Side-chain edits in a minibinder against an Hpt domain-containing protein

The target was an Hpt domain-containing protein: MADSDSVVSHVIDYQRLNELYDGDTEQIASLFELFLDETFPDFQDIDTKIDQHSWPEVASQAHKLLPWVGMVGLTTLETNLRSIEAQVADGAGKEEILATWNQFKTGLNQAIPLIRQELVKLTS

The starting design was a 68-residue minibinder: MVSREEIKEILREELGVSEEEAERFVEFFGDYMAGIRRVKSPKRARVLIKAFIRVNPYEVREFLEELR

Structure prediction before any mutation:
Amino acid sequence: MADSDSVVSHVIDYQRLNELYDGDTEQIASLFELFLDETFPDFQDIDTKIDQHSWPEVASQAHKLLPWVGMVGLTTLETNLRSIEAQVADGAGKEEILATWNQFKTGLNQAIPLIRQELVKLTS
Amino acid sequence: MVSREEIKEILREELGVSEEEAERFVEFFGDYMAGIRRVKSPKRARVLIKAFIRVNPYEVREFLEELR
């Protein structure tokens, strides 16, 4: 029986992953491994763009991150990125956009060890 | 790095598109494809391409319909 942790299911959207991959746990494990082992797009670049008020580039960079977090079921992080895109489109101020970006970064830092933990479980 | 030709082969296999259509896919989704090409092997690139298609089904479907 798989160990279902409440903390893991709050961060990793397994319902979404099952919808995307039809319950193919080998594919999910491969994606987790890639997520941890390959370098993400440069998240610090978005920090720089926000400081420079380069709003079209902020929205563009947020859009580019969507598949990377979506493929591993980090649905809350997807929502954060889509919010940044909407905030830029609506002319939101720097403080609102930065707050959403900080939520994304905090959530990503929380998610990484959980994905690592889940990968170990899926490959044991 | 994974070559552009390896990416197009994967696209032809996964989407059932022609060589020319795969080339246009790589151009249209260029920033994503550039990122995928940086991975360590074609096998990893295939995993990412399959996931990209699944995560962006609306955008990929619209692109493919524009090819017709």

The site lay mostly on the target's helices, where a hydrophobic surface (L20, Y21, L31, L34, P67, W68, M71) adjoined charged residues including E38, D42 and K64. Initially, the binder's helix 3 covered that surface with V47, L48, A51, F52 and V55, while its helix 2 brought D31 and Y32 against target K64. All structures and binding effects described here were computed, and none should be taken as an experimental finding.

The K40->R mutant showed essentially unchanged predicted binding. Lysine in this binder loop only grazed target E38, and arginine did no more with target D37 and E38. The starting design remained the running best.

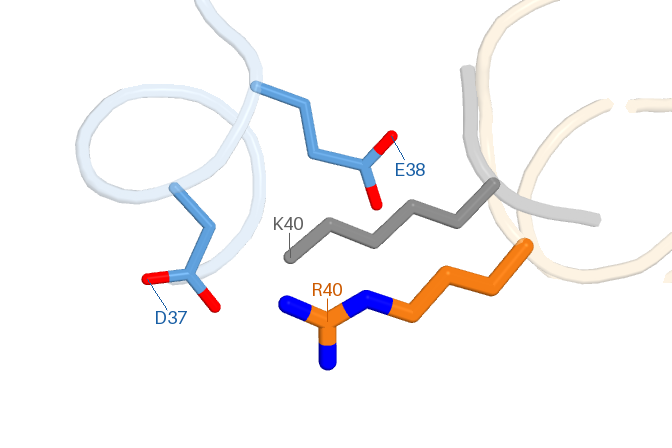
K40->R near target D37 and E38, with the old side chain gray, the new one orange and target residues blue. Only one of the repeated predictions is pictured each time, with dashes for its possible hydrogen bonds; the discussion ignores those that don't recur across predictions.

With G35->K, the binder was predicted to bind far better. Glycine in helix 2 had made no lasting contact, whereas lysine lay against target E38, T39 and W68 and formed a salt bridge with D42. Its long chain and charged tip probably suited a spot both aromatic and acidic. The binder also shifted: its R38 paired with target E38 and its Y32 hydrogen-bonded to the backbone of target K64, although its D31, V39 and R44 lost some packing. This mutant became the running best.

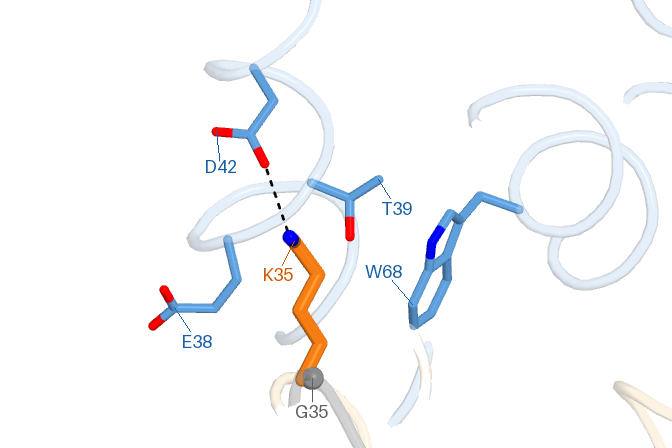
G35->K with target E38, T39, D42 and W68, the old binder superposed on the new pose.

Predicted affinity following K35->N turned out far lower. The shorter, neutral asparagine touched target P41 and kept none of the lysine's contacts. The binder moved, and its R38 parted from target E38, suggesting that the lysine had also held its neighbors in place. K35 was retained.

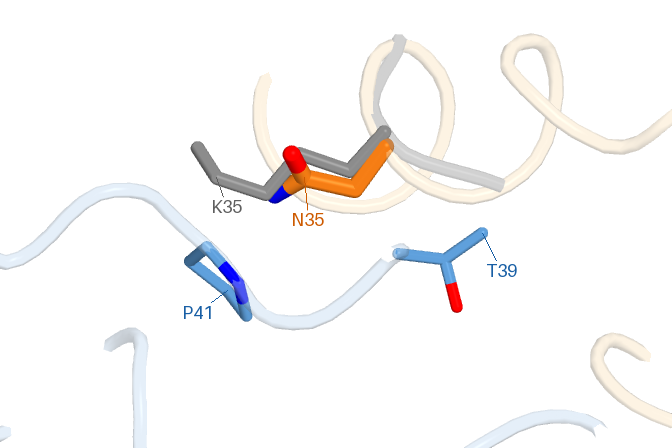
K35->N with target T39 and P41, the old binder superposed on the new pose.

The R61->E mutant's modelled affinity seemed about the same as that of the running best. Neither residue at this helix 4 position engaged the target consistently, which probably explained why reversing the charge mattered so little. The edit was not kept.

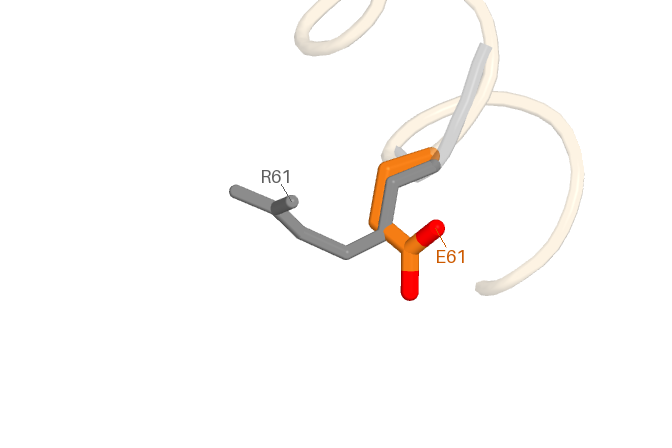
R61->E, with no target residue near enough to draw.

Taken on its own, K35->F was predicted to disfavor binding strongly, and it was discarded. Phenylalanine still met target W68, along with F40 and P41, but could not form the salt bridge to D42. The binder again shifted and its R38 lost target E38. Hydrophobic bulk apparently could not replace the positive charge.

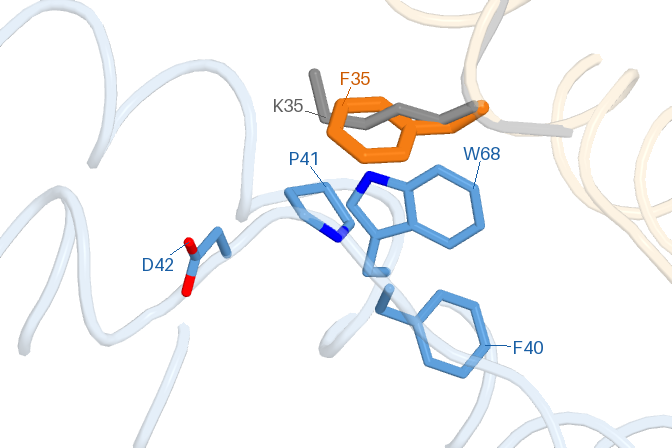
K35->F with target F40, P41, D42 and W68, the old binder superposed on the new pose.

The L48->V mutant showed greatly reduced predicted binding. Leucine in helix 3 had rested on target L31 and M71, whereas valine met L31 and L34. Elsewhere, binder R44 traded its salt bridge with target E26 for one with E33. Valine was probably too short to fill the hydrophobic space toward target M71, and leucine stayed.

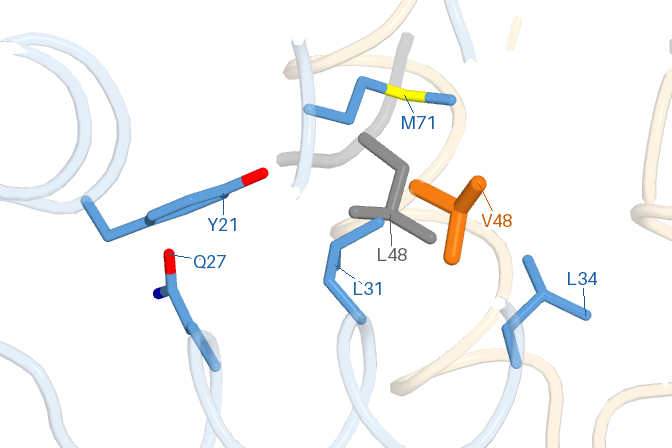
L48->V with target Y21, Q27, L31, L34 and M71.

With I36->F, the binder was expected to bind about equally well. Isoleucine in helix 2 had only brushed target L34 and W68, while phenylalanine settled against W68 and M71. Binder Y32 gained a hydrogen bond to the backbone of target W68, but binder K35 lost target T39. Gains and losses may have cancelled, and the edit was not carried forward.

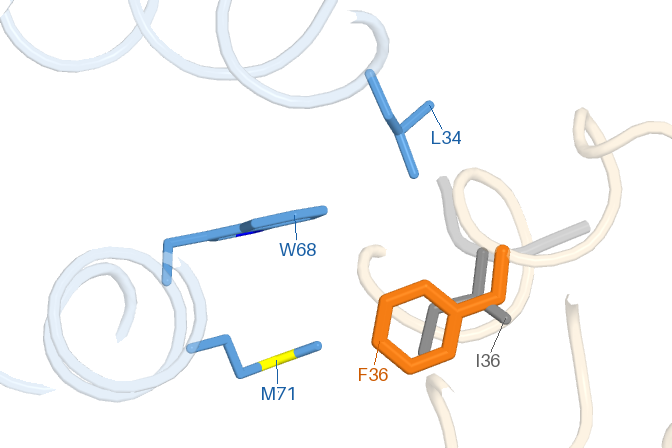
I36->F with target L34, W68 and M71.

Computed affinity following I36->Y turned out far lower, so isoleucine remained. Tyrosine made only glancing contact with target W68 and M71, and the binder moved, costing its Y32 both the hydrogen bond to target K64 and the packing against W68. Since phenylalanine had been tolerated, the likely difficulty was fitting the added hydroxyl into nonpolar surroundings.

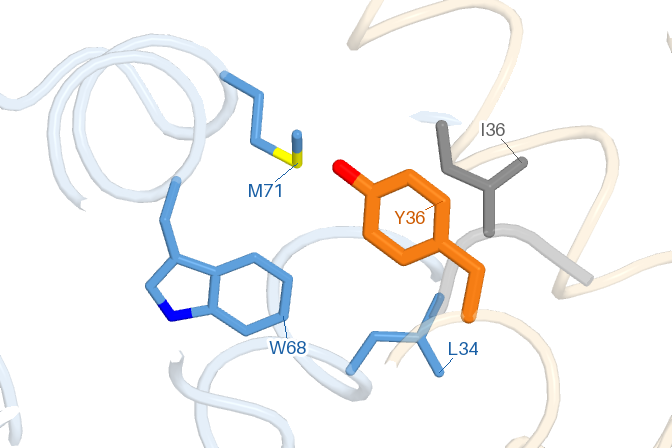
I36->Y with target L34, W68 and M71.

The Y32->N mutant's predicted affinity was higher than that of the running best. Tyrosine in helix 2 had leaned on target K64, P67 and W68. Asparagine gave up this packing, preserved the hydrogen bond to the backbone of target K64 and added one to W68, against which binder I36 now also packed. A compact amide seemed to suit these polar groups better than a large ring. This mutant, still carrying K35, became the running best.

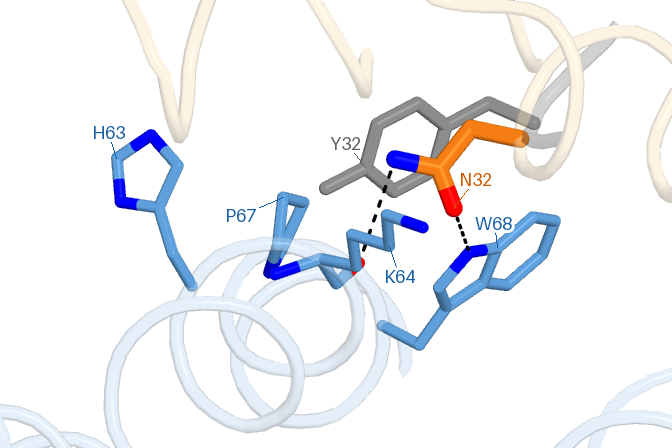
Y32->N with target H63, K64, P67 and W68.

By itself, L48->A appeared to disfavor predicted binding strongly. Alanine scarcely reached target L31 and M71, both of which leucine had covered, and binder R44 again switched from target E26 to E33. Together with the valine result, this suggested a need for a hydrophobic side chain of leucine's reach. L48 was kept.

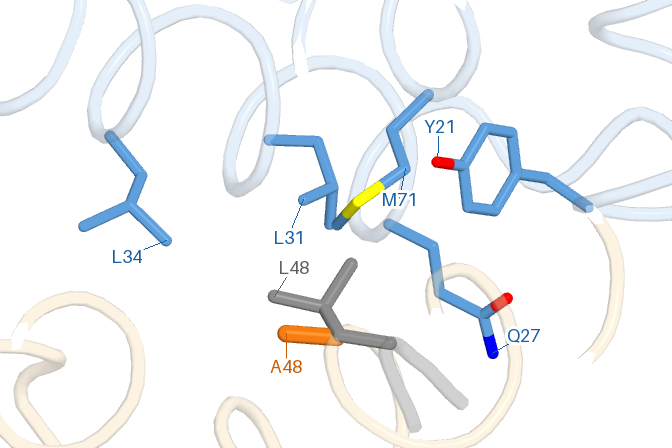
L48->A with target Y21, Q27, L31, L34 and M71.

The I49->V mutant showed about the same computed binding and was not adopted. Although next to L48 in the binder's helix 3, this position had no persistent target contact with either side chain, so trimming it presumably cost the interface nothing.

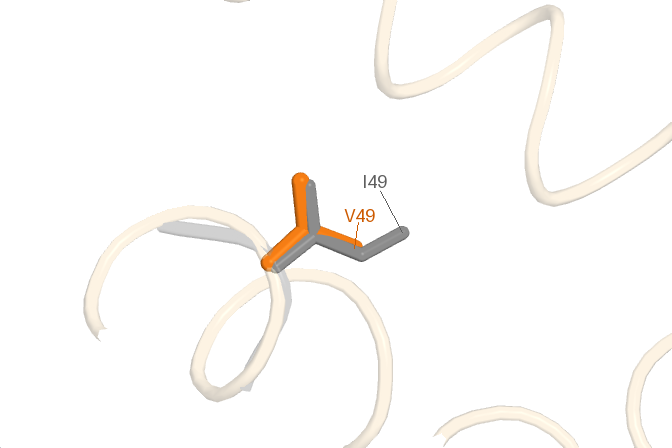
I49->V, with no target residue near enough to draw.

With R38->Q, the binder was predicted to bind far worse. Arginine in helix 2 had lain along target E38 and formed a salt bridge with it, whereas glutamine found no stable partner. The bridge from binder R44 to target E26 also disappeared. This acidic part of the target seemed to call for a long, positive side chain, and R38 stayed.

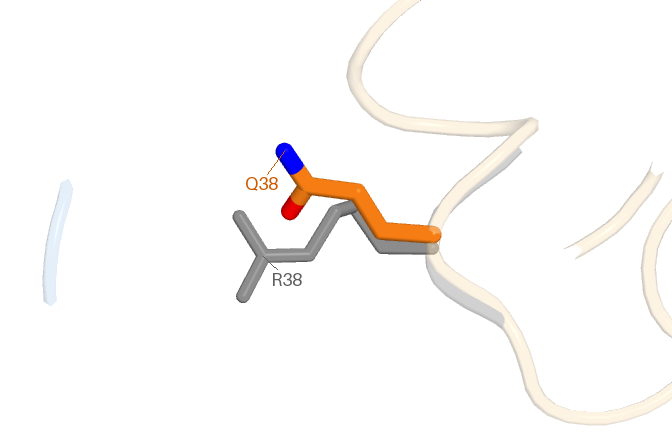
R38->Q, the old binder superposed on the new pose, with no target residue near enough to draw.

Modelled affinity following R44->A turned out roughly unchanged. Arginine in helix 3 had formed a salt bridge with target E26 and a hydrogen bond with Q27, packing against both, while alanine merely skimmed Q27. The contacts did not explain this tolerance, although exposed polar pairs often contribute little because water competes for them. The running best was left as it was.

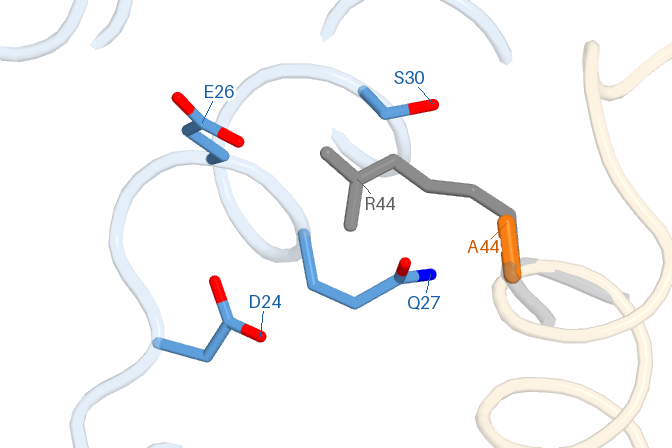
R44->A with target D24, E26, Q27 and S30.

The E59->N mutant's predicted affinity seemed to match that of the running best. In helix 4, both glutamate and asparagine sat against target H63 and hydrogen-bonded to it, so the contact apparently did not require a negative charge. The edit was set aside.

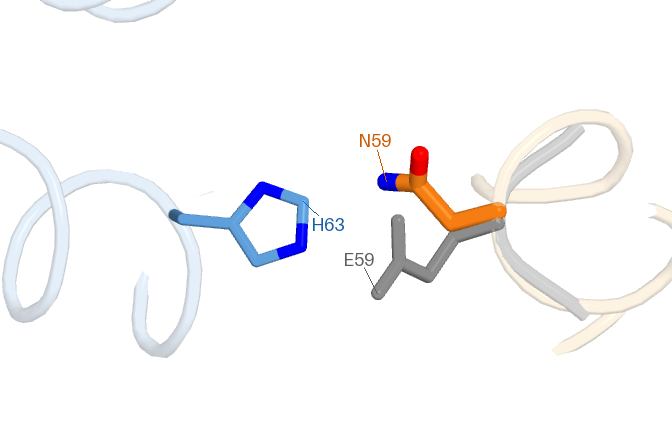
E59->N with target H63.

Taken alone, K35->Y was computed to disfavor binding strongly. Tyrosine met target F40 and W68 but lacked the salt bridge to D42. The binder moved, and new polar contacts from its K40 to target D37 and E38 apparently did not offset the losses, which included the salt bridges of its R38 and R44. Lysine was again retained.

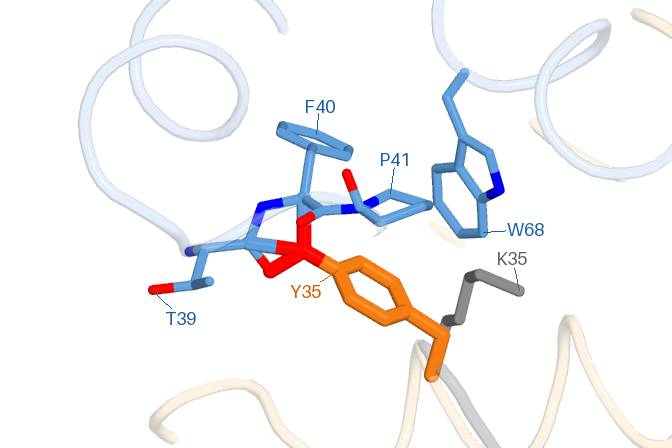
K35->Y with target T39, F40, P41 and W68, the old binder superposed on the new pose.

The R54->N mutant showed much weaker predicted binding and was dropped. Arginine in helix 3 had hydrogen-bonded to the backbone of target E19 while lying across L20. Asparagine hardly reached target L20, and binder A51 lost its packing there too. The short amide probably could not span the distance that arginine had covered.

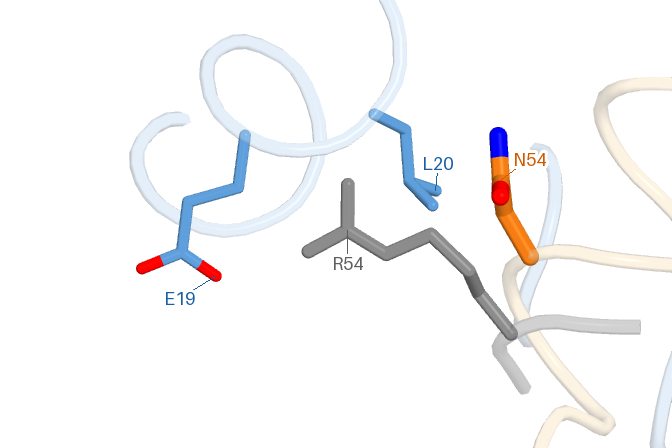
R54->N with target E19 and L20.

The best design overall carried G35->K and Y32->N and was predicted to bind far better than the start: MVSREEIKEILREELGVSEEEAERFVEFFGDNMAKIRRVKSPKRARVLIKAFIRVNPYEVREFLEELR

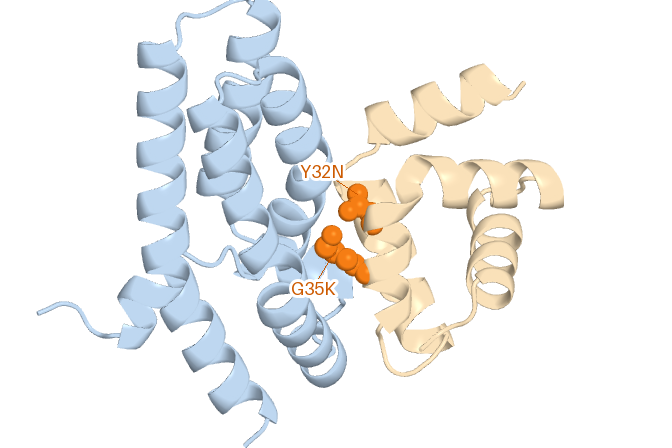
The final complex, with the target pale blue, the binder pale orange and the side chains that differ from the start as orange spheres.

The predictions favored a binder that met the target's acidic residues with long, positive side chains: K35 reaching past target W68 to D42, and R38 pairing with target E38. They preferred a small hydrogen-bonding amide at binder position 32, facing target K64 and W68. In the binder's helix 3, they favored leucine at 48 against target L31 and M71, and arginine at 54 against target E19 and L20. Binder V47, A51, F52 and V55 completed the hydrophobic face but were never varied. The edits tried at binder positions 40, 44, 49, 59 and 61 made little difference. The changes to avoid, according to the predictions, were neutral replacements at 35 or 38, shorter side chains at 48 or 54, and tyrosine at 36, where isoleucine and phenylalanine served about equally.